# A helical minibinder against a Propionibacteriaceae polyketide cyclase

The binder covered a surface of a Propionibacteriaceae polyketide cyclase where loops rich in glycine, proline and aromatic residues meet strands and short helical segments. Of its three helices, helix 1 made most of the contacts.

Target sequence: MTTETTEQLATTRTITASAEDIFAVLADPGQHGAIDGTGWVGAQRSAGTLHAVGDVFEMDMYHVNAGGAYVMRNQVIALDRPRTIGWLPIGQGPDGQWAPGGWIWRYDLEPVEGGTQVTLTYDWSQVPQFLRDQIPFPPFPISHLENSLANLERLVTR

Starting binder: NEEKDDAIFALMYALMNILMFAYFYIENGSDDEEVLKRLIKRLEKYVKIVQKLVEKKDGEYKPKLKKMLNNMKKLLDYLVEKLEKREEEE

The predicted pose of the binder on its target:
Amino acid sequence: MTTETTEQLATTRTITASAEDIFAVLADPGQHGAIDGTGWVGAQRSAGTLHAVGDVFEMDMYHVNAGGAYVMRNQVIALDRPRTIGWLPIGQGPDGQWAPGGWIWRYDLEPVEGGTQVTLTYDWSQVPQFLRDQIPFPPFPISHLENSLANLERLVTR
Amino acid sequence: NEEKDDAIFALMYALMNILMFAYFYIENGSDDEEVLKRLIKRLEKYVKIVQKLVEKKDGEYKPKLKKMLNNMKKLLDYLVEKLEKREEEE
């Protein structure tokens, strides 16, 4: 018997584009700033698209109210082209050391008549309890995920 | 108000990263003096930012910000005390 946690936010949007076209955008971190919907995700620090579980990409992050600039590292933890891509954010400490938090972002793409049903999930079920006791999850409302899917739609249907 | 809420969420993202690192660092029993100094400096900056937002913001996330602020102050006190013990050994 497997018990699944309910510690996640998820939203779904049907986009009038092929799963392959949508996946290609998601697998290109250079486009993540335009998708994210928070307004503070910046440029990819190194060039390249995502091809396999274990791939790492780094994003410049900036917001004046977040104390300025910092770097977010992400490791791909799921990739099944063109159906699934997901990654684990890894925080950077003050001396450049990296520590994973355990929360993940995941996109699932299901072809349907007239387009693709895209589900975006933020899952914190694997975050250690001592971190969940100290950090308020989820850190944002569902509207941030909804905005990301709307931005993704704009990018792929232009 | 939507722009103010986005600023709070941006701050929470940045805080999640540093707090995750700091608590993980402590959980592993780590106490490198230079890392402690850098953690303290960064946390002091964020405590000031969060304090100002708690004083100015009403909304769904204010109770979470207050709880986070209190936890950050306790963490900061712990890190300062740990650093002082390391410096006394020198």
């Amino acid at each position: 018997m497997t018990t699944e946690t309910t510690e996640q936010l998820a939203t779904t949007r049907t986009i009038t584009a092929s799963a392959e076209d949508i996946f290609a955008v998601l697998a290109d971190p250079g486009q993540h700033g335009a998708i994210d919907g928070t307004g503070w995700v910046g440029a990819q620090r190194s060039a390249g698209t995502l091809h396999a579980v274990g791939d790492v990409f780094e994003m410049d992050m900036y917001h004046v109210n977040a104390g300025g600039a910092y770097v977010m590292r992400n490791q791909v933890i799921a990739l099944d082209r063109p159906r699934t891509i997901g990654w684990l954010p890894i925080g950077q400490g003050p001396d450049g050391q990296w520590a994973p938090g355990g929360w993940i972002w995941r996109y699932d793409l299901e072809p349907v008549e007239g387009g693709t049903q895209v589900t975006l999930t933020y899952d914190w079920s694997q975050v250690p309890q001592f971190l969940r006791d100290q950090i308020p999850f989820p850190p944002f409302p569902i509207s941030h995920l909804e905005n990301s899917l709307a931005n993704l739609e704009r990018l792929v249907t232009r | 108000n939507e722009e103010k809420d986005d600023a709070i969420f941006a701050l929470m993202y940045a805080l999640m990263n540093i707090l995750m690192f700091a608590y993980f660092y402590i959980e592993n029993g780590s106490d490198d003096e230079e890392v402690l100094k850098r953690l303290i400096k960064r946390l002091e900056k964020y405590v000031k930012i969060v304090q100002k937002l708690v004083e100015k913001k009403d909304g769904e996330y204010k109770p979470k910000l207050k709880k986070m602020l209190n936890n950050m102050k306790k963490l900061l006190d712990y890190l300062v005390e740990k650093l002082e013990k390391r410096e006394e050994e020198e």

All structures were computer models, and all effects on binding were predicted from them, not measured. Each design made two replacements in the best binder so far, the incumbent, and was compared with it. Replacements are always in the binder, and the residues they contact belong to the target.

## The flanks of helix 1

The first design changed leucine 19 to valine and phenylalanine 21 to leucine. Leu19 had rested on Ile135, and Phe21 on Gly93, Pro94 and Gln97. Predicted affinity decreased, and no reliable binding mode emerged. The smaller side chains may have covered these patches less well.

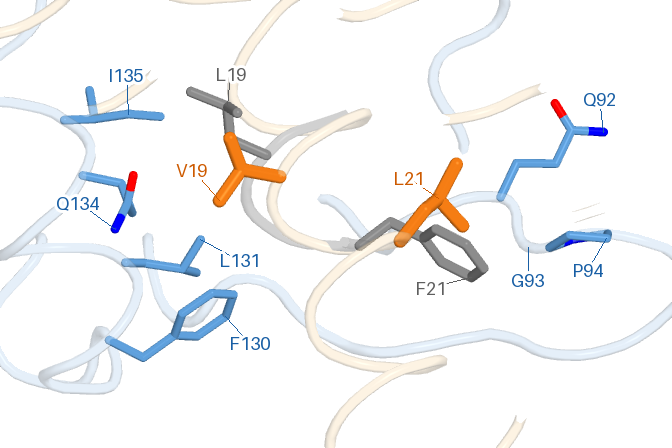
Leucine 19 to valine and phenylalanine 21 to leucine near target Pro94 and Ile135, with old side chains gray, new ones orange and target residues blue. Each close-up shows one of several predicted models, with close polar atoms joined by dashes; the text counts only contacts that most of the models share.

Next came alanine 10 to threonine and leucine 11 to histidine. Ala10 had sat against Trp40 and His63, while Leu11 only grazed Asn65. The pair lowered predicted affinity and left the complex uncertain. A branched side chain may have fitted poorly beside Trp40.

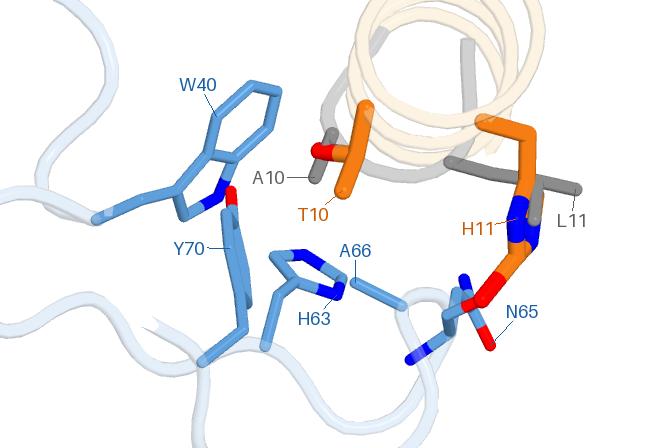
Alanine 10 to threonine and leucine 11 to histidine near target Trp40, His63 and Asn65.

Phenylalanine 9 to methionine was combined with alanine 10 to tyrosine. Phe9 had lain against Phe140, Pro141 and His144, and Ala10 against Trp40 and His63. Predicted affinity fell, without a dependable placement. As with threonine, crowding at binder position 10 was plausible, although the lost phenyl ring could also have mattered.

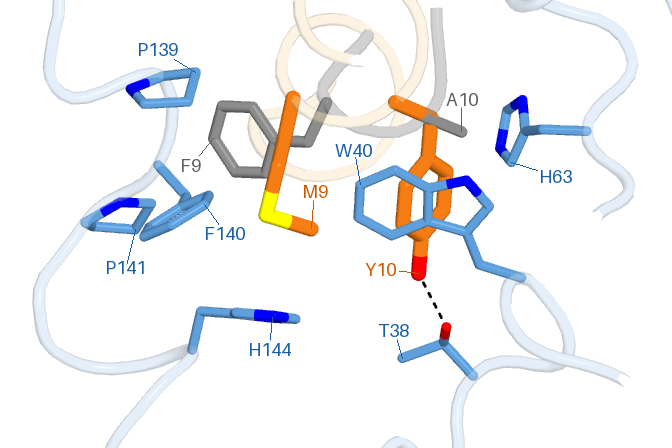
Phenylalanine 9 to methionine and alanine 10 to tyrosine near target Trp40, Pro141 and His144.

## Around the target's Pro94 loop

Another design changed alanine 7 to leucine and arginine 42 to leucine. Ala7 had brushed Asn65; Arg42, on helix 2, had contacted Pro94 and hydrogen-bonded to the Gln92 backbone. Predicted affinity decreased, and the binder's position was unresolved. Leucine cannot supply arginine's hydrogen bond, which may have contributed.

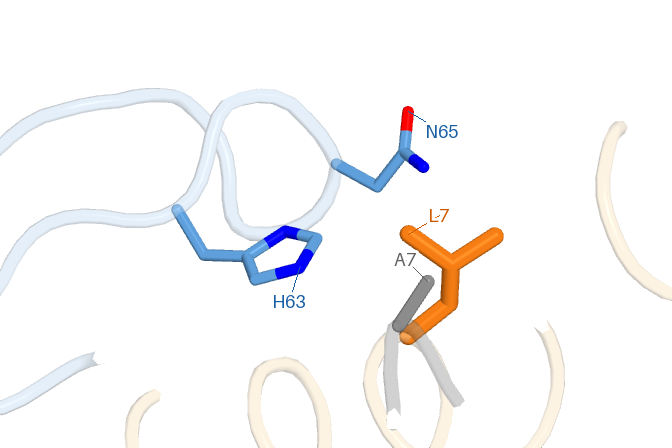
Alanine 7 to leucine near target His63 and Asn65.

Phenylalanine 21 to asparagine accompanied leucine 39 to phenylalanine. Phe21 had covered Gly93, Pro94 and Gln97, and Leu39, on helix 2, had touched Pro94. Predicted affinity increased, and this design became the incumbent. Asn21 hydrogen-bonded to the Gly93 backbone, while Phe39 spanned Pro94 and Asp95. Glycine leaves its backbone accessible, which may suit an amide better than the earlier leucine, and aromatic rings stack well on proline. Either replacement could have produced the gain.

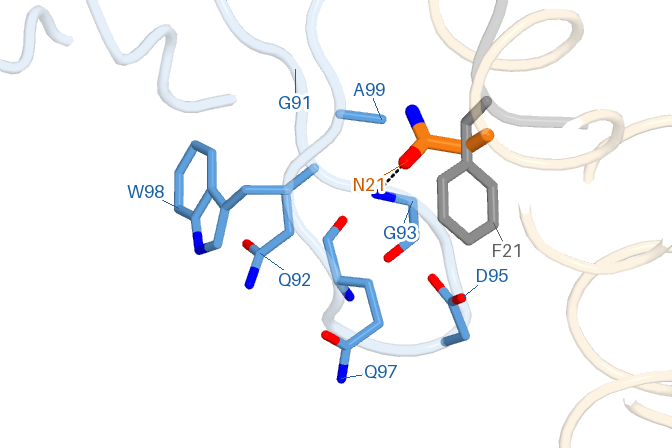
Phenylalanine 21 to asparagine near target Gly91, Gln92 and Gly93.

## The central face of helix 1

Methionine 20 to valine was paired with tyrosine 23 to glutamate. Met20 had contacted Gly101, Pro128, Phe130 and Leu131, and Tyr23 had leaned on Phe130. Predicted affinity rose, so both were carried forward. Val20 settled among Ala99, Gly101, Trp103 and Leu131; Glu23 lay along Phe130 and Leu131 and hydrogen-bonded to Gln134. A compact hydrophobic group in the recess and a polar one at its rim probably fitted well, though their effects were not separated.

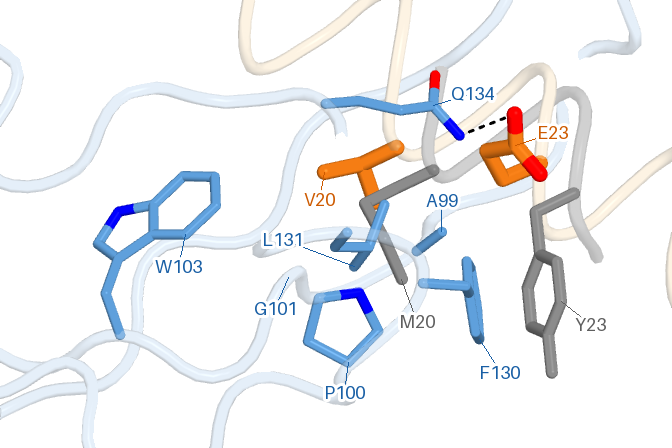
Methionine 20 to valine and tyrosine 23 to glutamate near target Trp103, Leu131 and Gln134.

The next design introduced aspartate 5 to glutamate and alanine 14 to glycine. Asp5 had lacked a steady partner, and Ala14 had touched Ala66. An increase in predicted affinity made this the new incumbent. Glu5 also had no steady partner, and Gly14 only skimmed Trp40 and Tyr70. However, the backbone of binder Ala10 now hydrogen-bonded to Trp40, and the binder's Tyr13 to Asp36. Removing a methyl group may have let the helix settle differently.

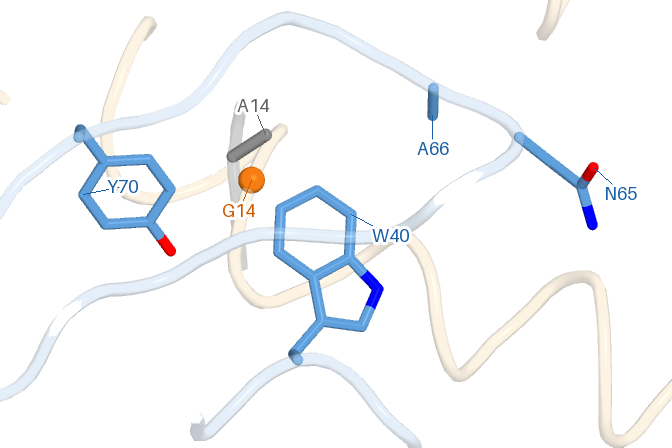
Alanine 14 to glycine near target Trp40, Ala66 and Tyr70.

## Along the target's Phe130 to Pro141 stretch

Aspartate 6 to asparagine was tested with methionine 12 to tyrosine. Asp6 had made no lasting contact, and Met12 had rested on Pro139. Predicted affinity decreased sharply. Asn6 reached Thr38 and Trp40, and Tyr12 spread over Ile135, Pro136 and Pro139, but the binder shifted and lost its hydrogen bonds to Trp40 and Asp36. The rigid ring may have displaced the helix.

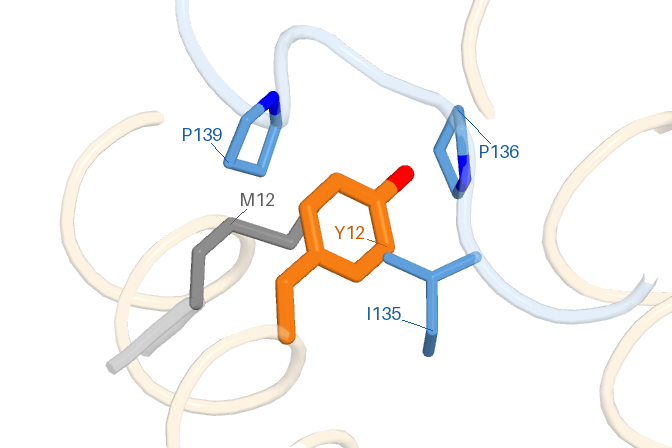
Methionine 12 to tyrosine near target Ile135, Pro136 and Pro139.

Methionine 12 to tyrosine then appeared with phenylalanine 9 to serine. Met12 had touched Pro139, and Phe9 had touched Pro141 and His144. The result was lower predicted affinity. Ser9 hydrogen-bonded to the Pro139 backbone and Tyr12 again spread toward Ile135, yet the binder moved and the same Trp40 and Asp36 bonds disappeared. The new contacts apparently did not compensate.

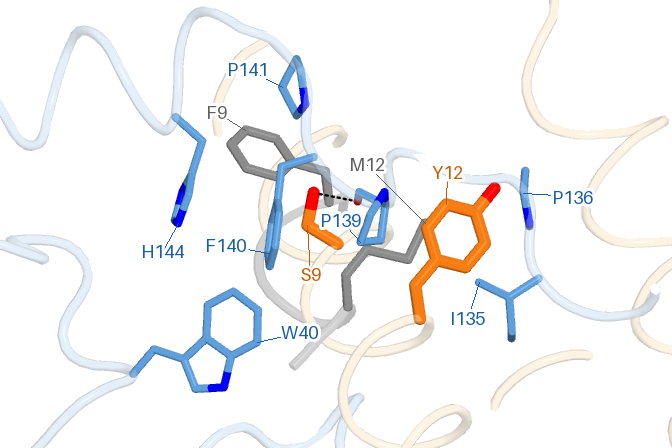
Phenylalanine 9 to serine and methionine 12 to tyrosine near target Pro139, Pro141 and His144.

A further design changed phenylalanine 24 to methionine and, on helix 3, lysine 67 to glutamate. Phe24 had bridged Ala99, Phe130 and Leu131, whereas Lys67 lightly touched Asp133 and Pro136. A large decrease in predicted affinity followed. Met24 kept only Ala99, and Glu67 remained near Asp133. Lost aromatic packing and repulsion between carboxylates were both possible causes.

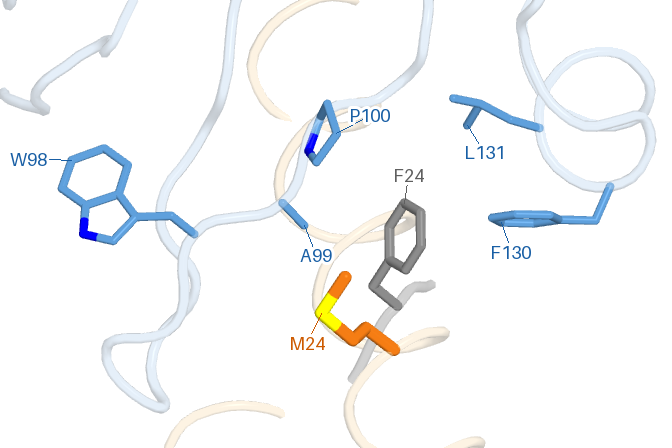
Phenylalanine 24 to methionine near target Ala99, Phe130 and Leu131.

Methionine 12 to tyrosine was also combined with leucine 19 to phenylalanine. Met12 had lain on Pro139, and Leu19 had by now only grazed Gln134 and Ile135. Predicted affinity dropped steeply. Tyr12 stayed on Pro139 and Phe19 pressed against Gln134 and Ile135, but the binder's Ala10 and Tyr13 lost their hydrogen bonds to Trp40 and His144, respectively. Tyr12 had now accompanied decreases with three different partners, implicating it without isolating it.

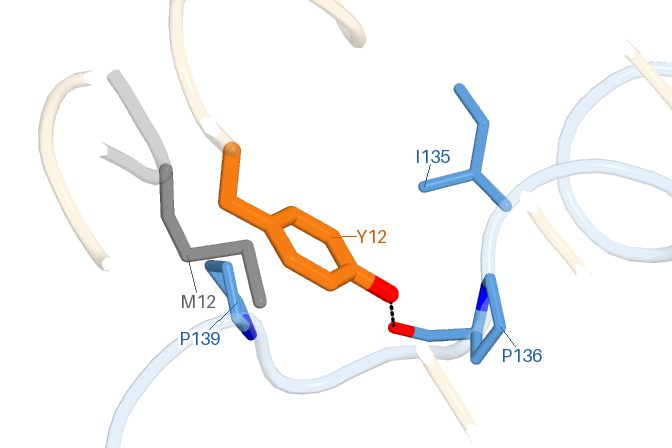
Methionine 12 to tyrosine beside target Pro139, with Ile135 and Pro136 also drawn.

## Between the Pro94 loop and the Pro139 loop

Isoleucine 18 to valine was joined by leucine 19 to tyrosine. Ile18 had contacted Pro94, and Leu19 had skirted Gln134 and Ile135. Predicted affinity decreased greatly, and no trustworthy complex was obtained. Smaller and larger residues at binder position 19 had both accompanied decreases, suggesting a preference for leucine's shape, though partner replacements clouded the comparison.

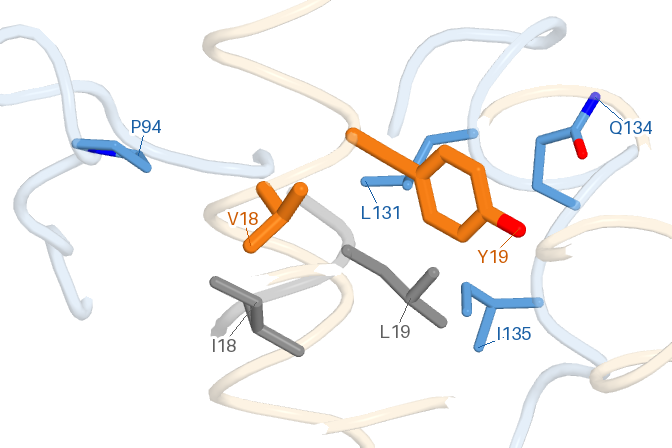
Isoleucine 18 to valine and leucine 19 to tyrosine near target Pro94, Gln134 and Ile135.

Tyrosine 25 to phenylalanine came with aspartate 77 to alanine. Tyr25 had rested on Asp95, while Asp77, on helix 3, had no consistent contact. Predicted affinity was essentially unchanged, and the incumbent stayed. Phe25 touched Asp95 only faintly and Ala77 found no steady partner, so the hydroxyl and carboxylate probably contributed little.

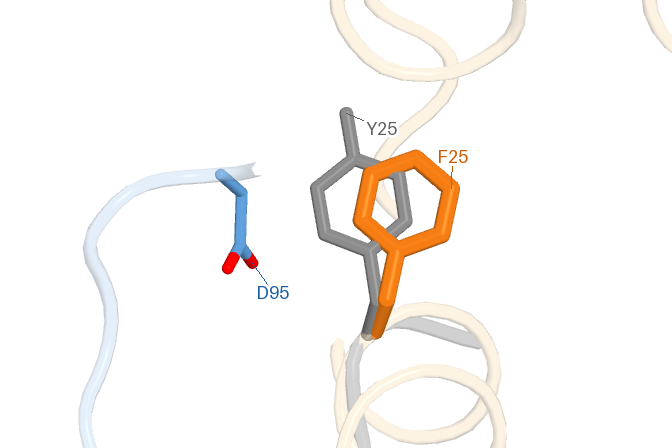
Tyrosine 25 to phenylalanine beside target Asp95.

The following design changed methionine 12 to asparagine and asparagine 17 to tyrosine. Met12 had covered Pro139; Asn17 had touched Tyr70 and hydrogen-bonded to the Gln92 backbone. Predicted affinity fell markedly, with no credible binding mode. Asparagine may have been too short and polar for the proline surface, or tyrosine too large for the site of Asn17.

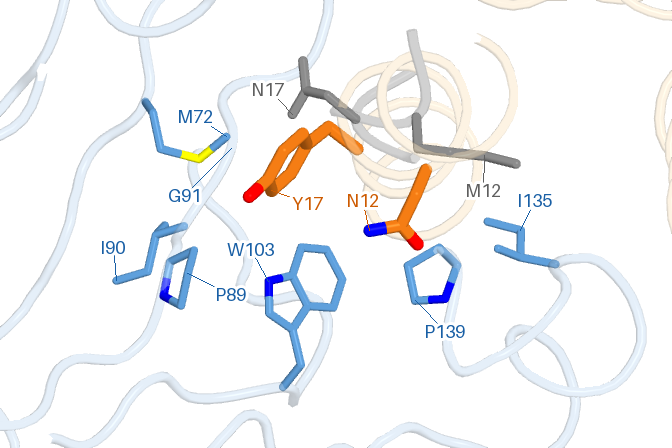
Methionine 12 to asparagine and asparagine 17 to tyrosine near target Met72, Gly91 and Pro139.

## Around the target's Trp40 and Tyr70

Tyrosine 13 to valine was paired with glutamate 27 to isoleucine. Tyr13 had hydrogen-bonded to Asp36 and His144, and through its backbone to Tyr70, while also contacting Trp40 and Met61. Glu27 had merely brushed Phe130. The decrease in predicted affinity was large, and the binder could not be placed reliably. Losing the tyrosine was the likelier cause, since valine has neither its reach nor its hydroxyl.

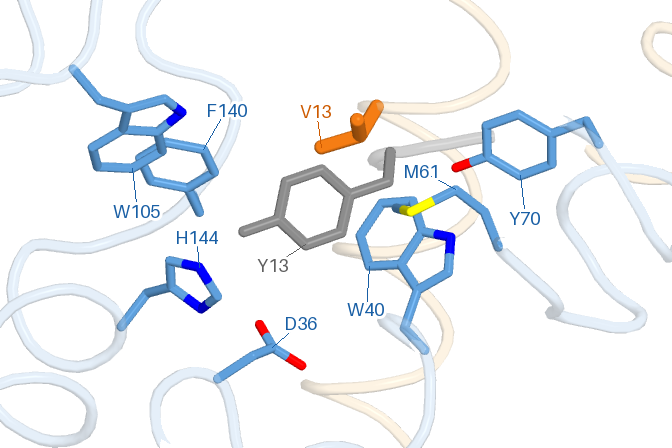
Tyrosine 13 to valine near target Asp36, Trp40, Met61 and His144.

Glycine 14 to methionine was tested with arginine 42 to valine. Gly14 had skimmed Trp40 and Tyr70; Arg42 had touched Pro94 and hydrogen-bonded to the Ala69 backbone. Predicted affinity decreased substantially. Met14 contacted Ala66 and Tyr70, and Val42 kept Pro94, but the hydrogen bonds to Ala69, Trp40 and Asp36 were lost. Together with the earlier leucine at binder position 42, this suggested that arginine's long polar side chain mattered.

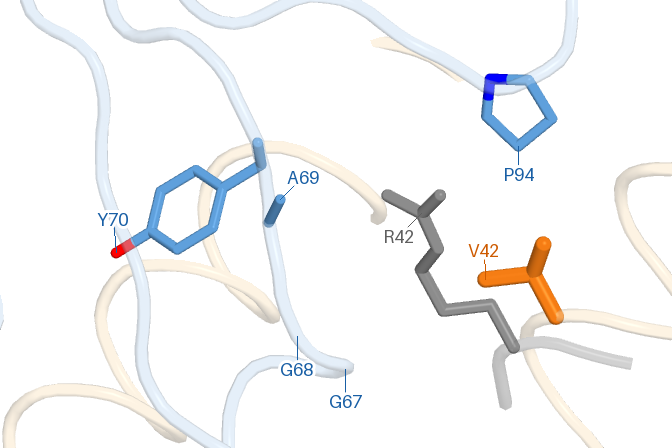
Arginine 42 to valine near target Ala69 and Pro94.

Glycine 14 to leucine accompanied glutamate 27 to arginine. Gly14 had made marginal contact with Trp40 and Tyr70, as had Glu27 with Phe130. Predicted affinity held roughly level, and the incumbent was retained. Leu14 packed against Trp40 and Tyr70, and Arg27 against Phe130, perhaps offsetting the loss of the Trp40 and Asp36 hydrogen bonds. Bulk at binder position 14 was therefore not always penalized.

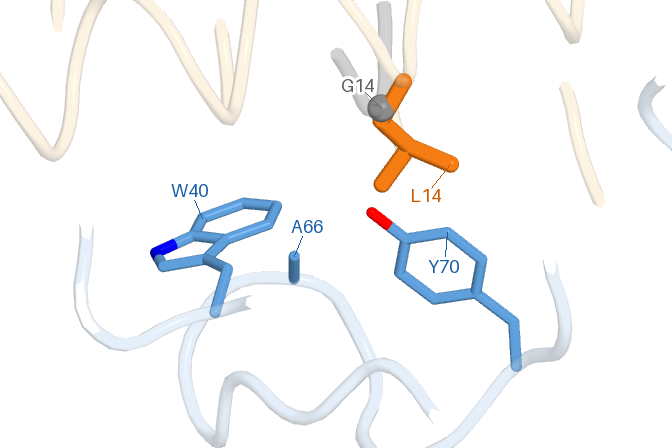
Glycine 14 to leucine near target Trp40, Ala66 and Tyr70.

## What the predictions favor

The best design carried Glu5, Gly14, Val20, Asn21, Glu23 and Phe39. Its predicted affinity was far above that of the starting binder, and its interface was modelled with confidence.

Final binder: NEEKEDAIFALMYGLMNILVNAEFYIENGSDDEEVLKRFIKRLEKYVKIVQKLVEKKDGEYKPKLKKMLNNMKKLLDYLVEKLEKREEEE

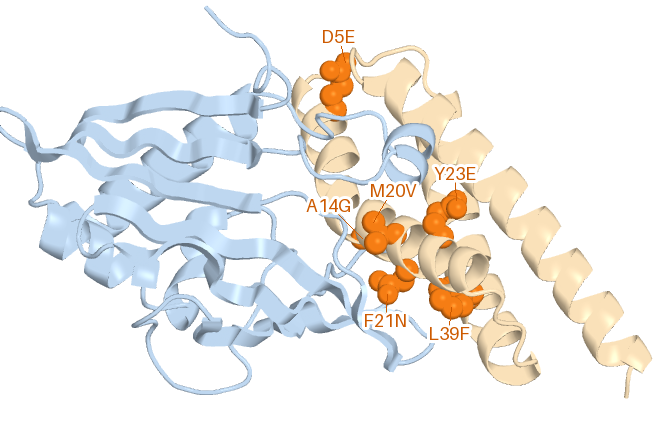
The final complex, with the target pale blue, the binder pale orange and side chains that differ from the start as orange spheres.

The predictions favored a central helix combining hydrophobic packing with well-placed hydrogen bonds. Binder Tyr13 linked target Asp36 and His144, while binder Phe9, Met12 and Met16 covered the proline-rich loop. Around target Leu131, the preferred binder had a compact hydrophobic residue at 20, glutamate at 23 and an aromatic ring at 24. The target's Gly91 to Asp95 segment suited small amides at binder positions 17 and 21 and phenylalanine at 39. Arginine at 42 reached the target backbone, and helix 3 supported the interface along Gln134 to Pro141.

Because replacements came in pairs, individual preferences remained inferences. The predictions argued against enlarging binder position 10, placing aromatic rings at 12, 17 or 19, removing those at 9, 13 or 24, and making 42 aliphatic. Added contacts were often no advantage when existing hydrogen bonds were lost.